# Shaping a minibinder interface against a DUF1652 protein

The target was a DUF1652 domain-containing protein, possibly just one domain of it: MLSTLELRNIIESSFLPTRCQCTLAADRSLTVRVFDRSCERVDLLVTGISAEQLTSSRAISNLIVGLRNDLDNLRNQRAQRRRDSL

The starting design was a 71-residue minibinder: SNAPNMWFYEIFANIDKIPKKDILAVMEKYFGIYEKVIKESKSGGDSQEVISVFEDGLKKPKIAYDEIANA

Modelled complex:
Amino acid sequence: MLSTLELRNIIESSFLPTRCQCTLAADRSLTVRVFDRSCERVDLLVTGISAEQLTSSRAISNLIVGLRNDLDNLRNQRAQRRRDSL
Amino acid sequence: SNAPNMWFYEIFANIDKIPKKDILAVMEKYFGIYEKVIKESKSGGDSQEVISVFEDGLKKPKIAYDEIANA
Repeated sequence: MLSTLELRNIIESSFLPTRCQCTLAADRSLTVRVFDRSCERVDLLVTGISAEQLTSSRAISNLIVGLRNDLDNLRNQRAQRRRDSL
Repeated sequence: SNAPNMWFYEIFANIDKIPKKDILAVMEKYFGIYEKVIKESKSGGDSQEVISVFEDGLKKPKIAYDEIANA
């Protein structure tokens, strides 16, 4: 069973070399910020992640995959909007 | 120094200010966490897709570890 610190470290390290910050909110939920590689813009912000439900390797893996998918979708939307705005 | 308690991304931001031995020791603790999770995932019968999330998450930190150790 992982501590909150260990869980935050796994989440943050899963996005390297992309900077990721995982913090514990006052309601004991996790907040994940994934930043752009070149600036301080936040590319993905997810709040309300229940640390209590992240008790197994499968749950943690599913979270990371979901975050990566959300990040990819947002980045694809940004690329599409740039193309469409001509 | 309290290097073992540093956040992983703080290590890279302060790599020039932290003794190499302390950096490597912290990274080895992080590797142990990933290895524990990978072992539990395999024992639990998780698919390779689930397991690979953690195995892929080790790749870049291990490259960084080797670069620091061999510098």

The site was mostly helical, with target residues L5 to S14 forming one side, S57 to R68 the other, and loop residues L2 and L16 adding hydrophobic surface. The binder met it with three helices and their adjoining loops.

All structures and effects on binding here were computed, not measured, with each outcome reflecting a prediction model's assessment of the interface. Each variant was built from and compared with the current lead, the best design up to that point.

## The opening loop and the phenylalanine contacts

The first substitution, W7T, replaced a tryptophan in the binder's opening loop that lay against target L5, R8, N9 and E12. The variant ranked better and became the current lead. T7 kept all but the L5 contact and hydrogen-bonded to E12, while the backbone of binder F8 and Y9 gained hydrogen bonds to the same target helix. A smaller side chain probably let the main chain settle closer.

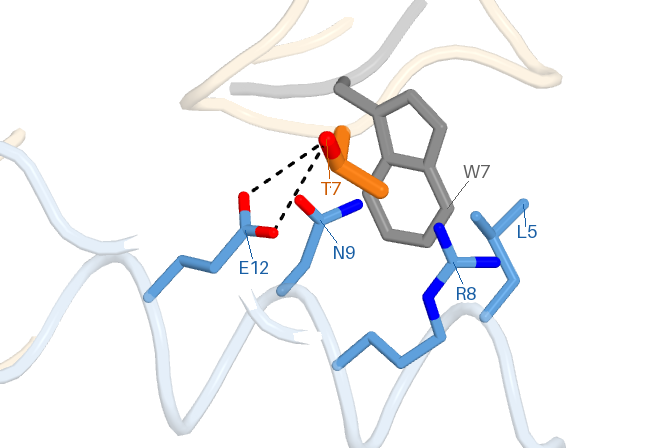
W7T beside target L5, R8, N9 and E12, with the old side chain in gray, the new in orange and target residues in blue. In every panel, a dashed line is a polar contact in that particular model; some don't hold up in repeat predictions, and the text doesn't count them.

F54E put a carboxylate in binder helix 3, where phenylalanine had rested on target S57, I60 and S61. The predicted loss was large, and F54 stayed. The model could no longer place the binder with confidence, plausibly because a charged group is a poor replacement for a ring covering I60.

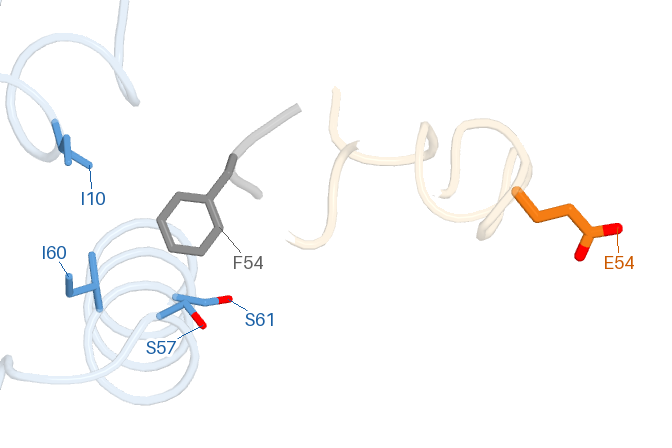
F54E laid onto the earlier design's pose, with target I10, S57, I60 and S61.

In helix 1, F8D replaced a residue that touched target N9 and S13 and bonded through its backbone to N9 and E12. This variant ranked far worse and was dropped. No reliable binding arrangement emerged. Aspartate has the same backbone groups, so the ring may have been what held them in position.

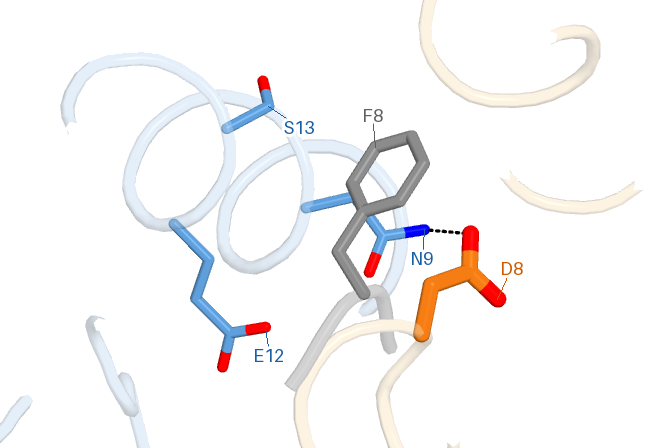
F8D with target N9, E12 and S13.

N5I changed a loop asparagine that only grazed target L5. The ranking hardly moved, and N5 was retained. Isoleucine also just brushed L5, suggesting a position too peripheral for added hydrophobicity to matter.

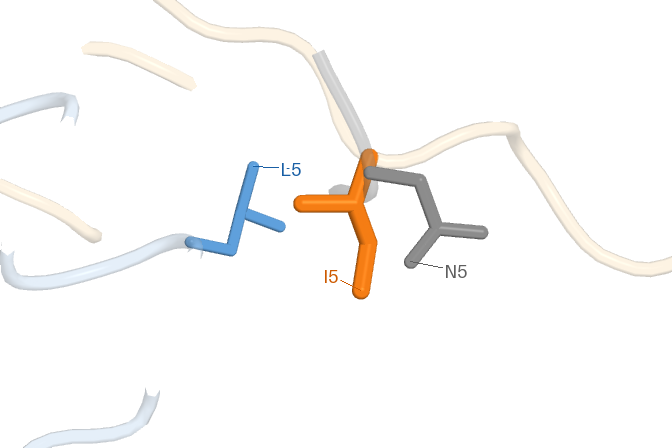
N5I next to target L5.

## Helix 2 and the surface around target I10 and S57

V37L lengthened a helix 2 side chain that, in the current lead, touched only target L2. The modelled interaction got much stronger, and the substitution was carried forward. Leucine met target I10 and S57, while binder Y30 reached I10 and binder K29 formed a salt bridge with target E6. The extra reach probably helped span the two sides of the site.

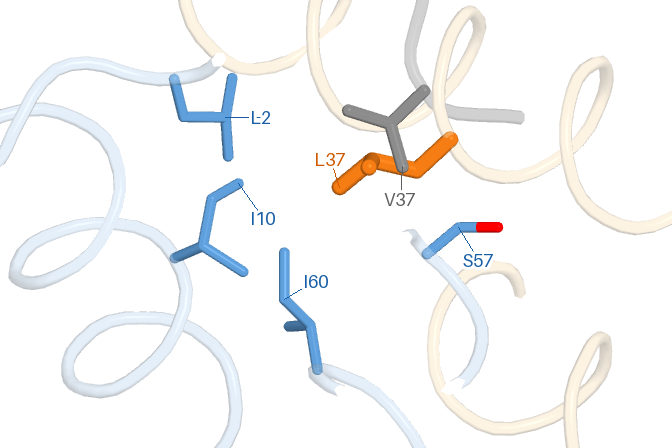
V37L among target L2, I10, S57 and I60.

T7S, Y34F and E40Q came together. Binder T7 had touched target E12, Y34 had hydrogen-bonded to S13 and the backbone of I10 and S14, and E40 had bonded to the backbone of S57. The variant ranked level with the current lead and was not kept. S7 hydrogen-bonded to E12, F34 still leaned on I10 without the hydroxyl's bonds, and Q40 scarcely reached S57. The lost hydrogen bonds seemed dispensable in this combination.

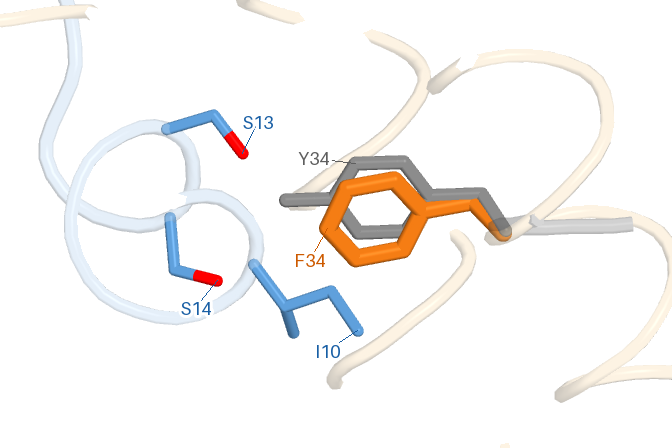
Y34F with target I10, S13 and S14.

Another variant combined I33L in helix 2 with V50L and P61L in helix 3. Binder I33 had contacted target E6 and I10, V50 had met S61, and P61 had sat against L16. Superior by the score, this became the current lead. L33 added target L2 and L50 added N62, although L61 only skimmed S13 and L16. Elsewhere, binder G44, E49 and K60 picked up target R58, V65 and S14, respectively. Wider coverage or removing a proline from a helix could have helped, but no single substitution could be credited.

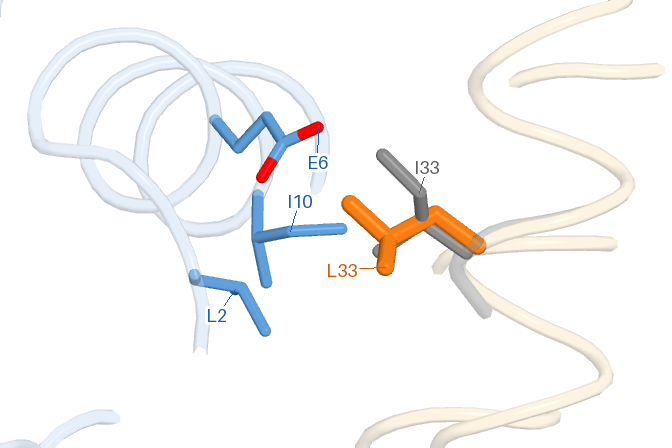
I33L with target L2, E6 and I10.

E40Y placed a ring in helix 2, where glutamate now made only glancing contact with target S57. There was no clear predicted gain or loss, so E40 remained. Tyrosine engaged S57 no more closely, and its bulk apparently went unused.

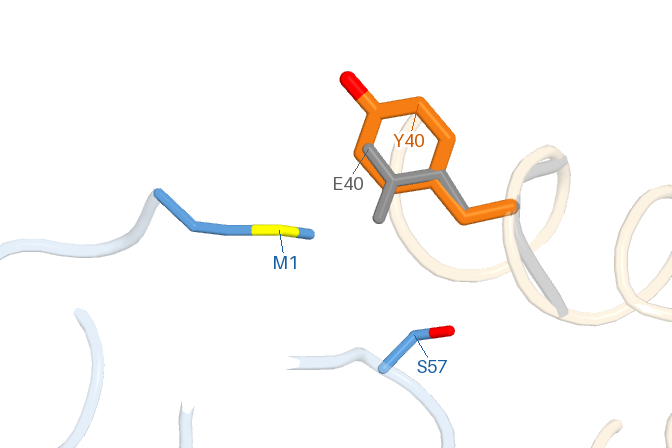
E40Y near target M1 and S57.

## Helix 3 and the loop leading into it

L33K, E49G and F54Q together altered binder contacts across the site: L33 with target L2, E6 and I10, E49 with V65, and F54 with S57, I60 and S61. By the model, this variant was far less likely to bind, and it was discarded. K33 and G49 held no stable contact, and Q54 merely brushed I10. The result was consistent with F54E, though the charge at 33 or a helix-loosening glycine may also have contributed.

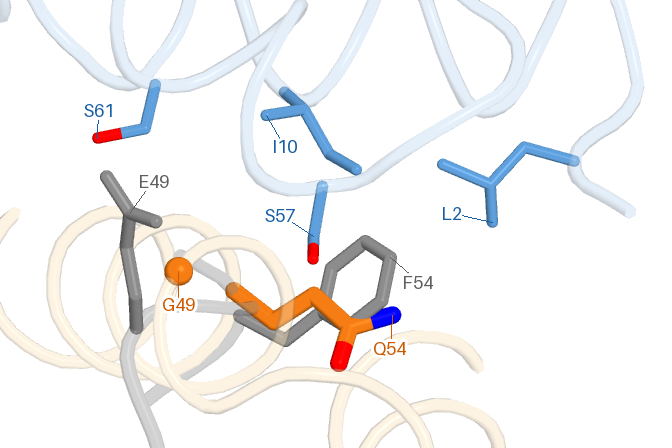
F54Q and E49G, with the old binder laid onto the new pose, beside target L2, I10, S57 and S61.

D46S replaced a loop aspartate that formed a salt bridge with target R58. The modelled interaction was about as strong as before, and the current lead stood. Serine made little contact with R58, so the ion pair may have been worth little, as is common where water competes for charges.

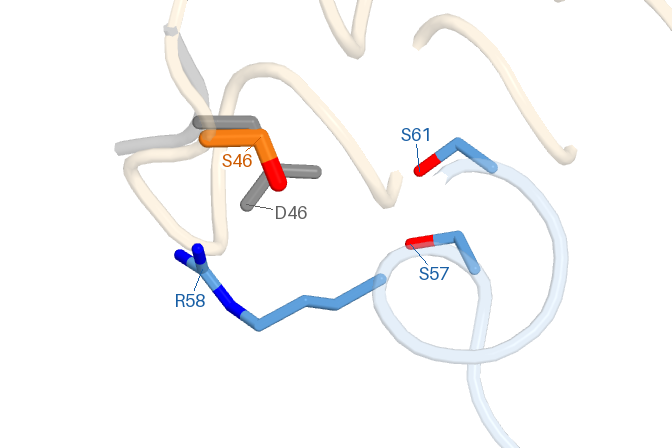
D46S with target S57, R58 and S61.

A64L enlarged a helix 3 alanine at the fringe of target L16. The ranking was essentially unchanged, and A64 stayed. Leucine did settle against L16, but the contacts did not explain why this brought no benefit.

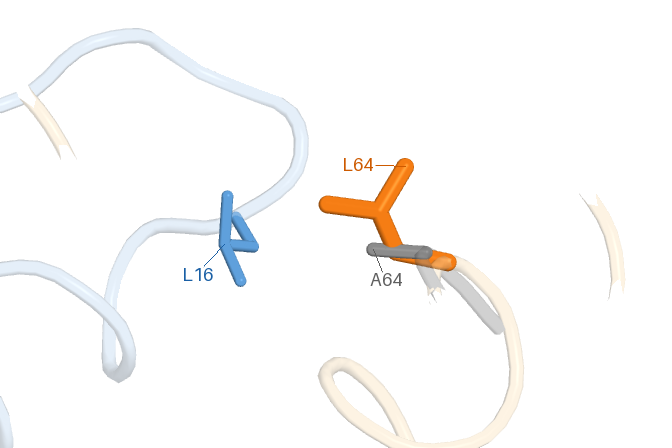
A64L beside target L16.

## The target's strands and helical faces

Y9E changed a helix 1 tyrosine that lay against target strand residues C20, Q21 and F35 and made a backbone hydrogen bond to E12. It was comparable by the score and was not adopted. Glutamate kept that bond and exchanged F35 for R19, suggesting that the backbone mattered more here than the ring.

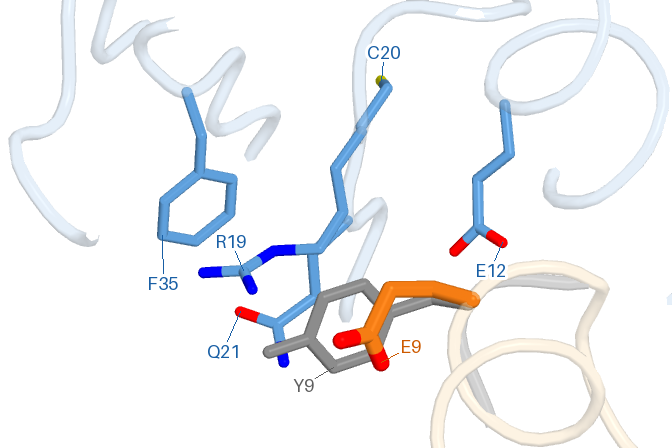
Y9E with target E12, R19, C20, Q21 and F35.

Next came L33I, L50N and K60D. Binder L33 had touched target L2, E6 and I10, and L50 had touched S61 and N62. K60 had contacted L16 and bonded to the backbone of S14, close to the like charge of R68. The variant ranked about the same, leaving the current lead in place. I33 kept the same partners, N50 hydrogen-bonded to S61 and N62, and D60 retained only L16. Any relief of charge repulsion may have been offset by the loss of binder D56's salt bridge to R68.

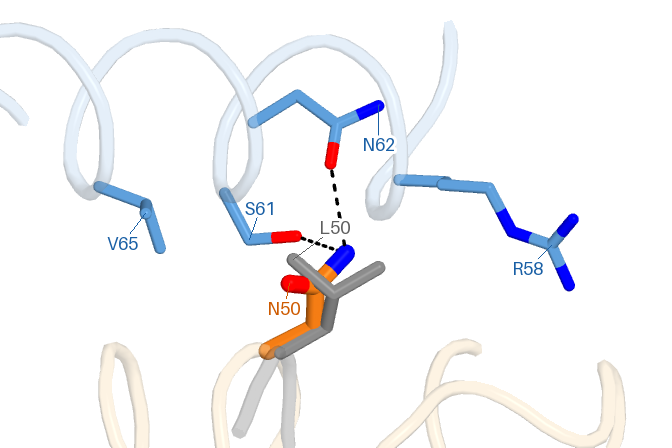
L50N, from the combined variant, with target R58, S61, N62 and V65.

L37E introduced a charge where the binder's leucine met target I10 and S57. The model found binding about equally likely, and L37 was retained. Both E37 and binder E40 hydrogen-bonded to S57, perhaps compensating for lost packing around I10. Leucine and glutamate both extend farther than valine, so reach may have counted for more than hydrophobicity.

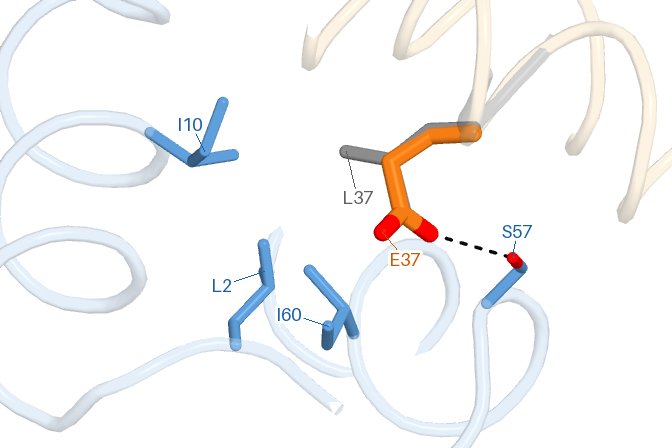
L37E among target L2, I10, S57 and I60.

Y30G removed a helix 2 side chain that rested on target E6 and N9 and hydrogen-bonded to the latter. The ranking held steady, and the current lead was unchanged. Glycine made no lasting contact and binder K29 lost its salt bridge, while L37 gained target L2. These contacts did not readily explain the tolerance.

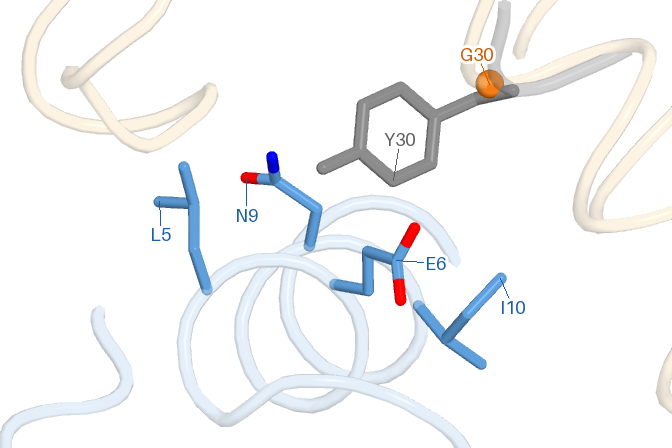
Y30G with target L5, E6, N9 and I10.

Y9W, D46S and K60M jointly changed the binder's contact with the target strands, its salt bridge to R58 and the lysine beside S14 and L16. Neither superior nor inferior by the score, the variant was set aside. W9 kept the backbone bond to E12 and touched R19, Q21 and F35, S46 grazed R58, and M60 lay against L16 and P17. This fit the earlier signs that these positions were permissive.

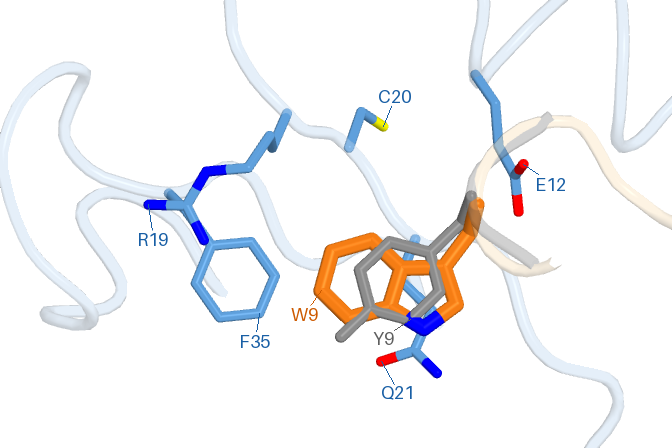
Y9W with target E12, R19, C20, Q21 and F35.

L50N was also made alone, replacing the helix 3 leucine against target S61 and N62. Predicted binding stayed much the same, so L50 remained. Asparagine hydrogen-bonded to both residues, suggesting that this polar patch accepted an amide about as readily as a hydrocarbon.

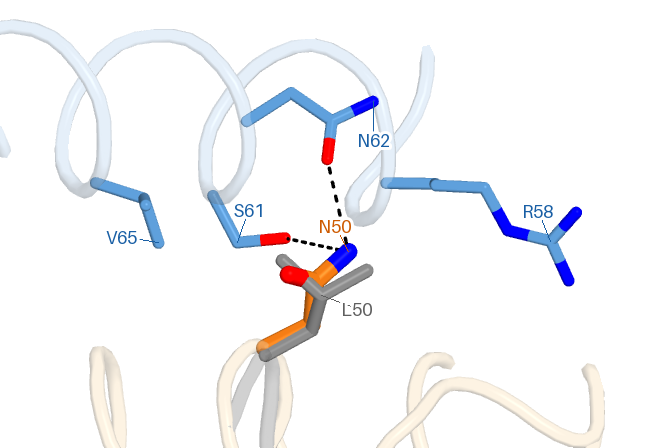
L50N alone, with target R58, S61, N62 and V65.

## The whole interface

The best design carried W7T, I33L, V37L, V50L and P61L, had a confidently predicted interface and ranked far better than the start: SNAPNMTFYEIFANIDKIPKKDILAVMEKYFGLYEKLIKESKSGGDSQELISVFEDGLKKLKIAYDEIANA

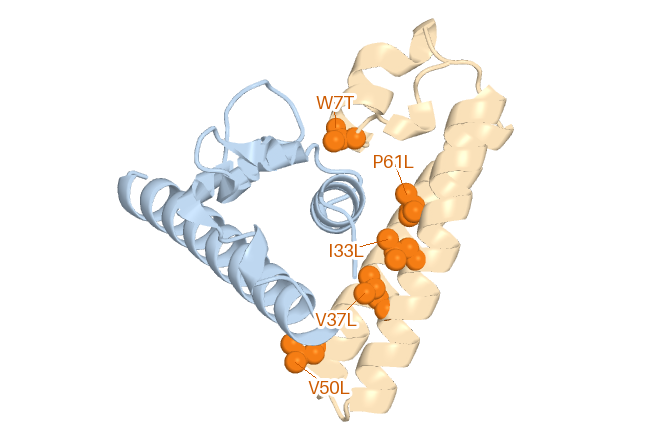
The final complex, with the target in pale blue, the binder in pale orange and side chains that differ from the start as orange spheres.

The predictions favored a binder anchored by F8 against target N9 and S13, and by F54 against S57, I60 and S61. At binder position 7 they preferred a small hydroxyl-bearing residue, probably because it let the neighboring backbone bond to target N9 and E12. Position 37 did best with a side chain long enough to engage target S57, whether leucine or glutamate, and position 33 accepted leucine or isoleucine against L2, E6 and I10. The leucines at 33, 50 and 61 earned their predicted gain only as a group.

Binder positions 5, 9, 30, 40, 46, 50 and 64 tolerated the single substitutions tried, and added bulk at 40 or 64 brought no advantage. What the predictions disfavored was tryptophan at 7, the shorter valine at 37 and, above all, an acidic residue in place of either anchoring phenylalanine.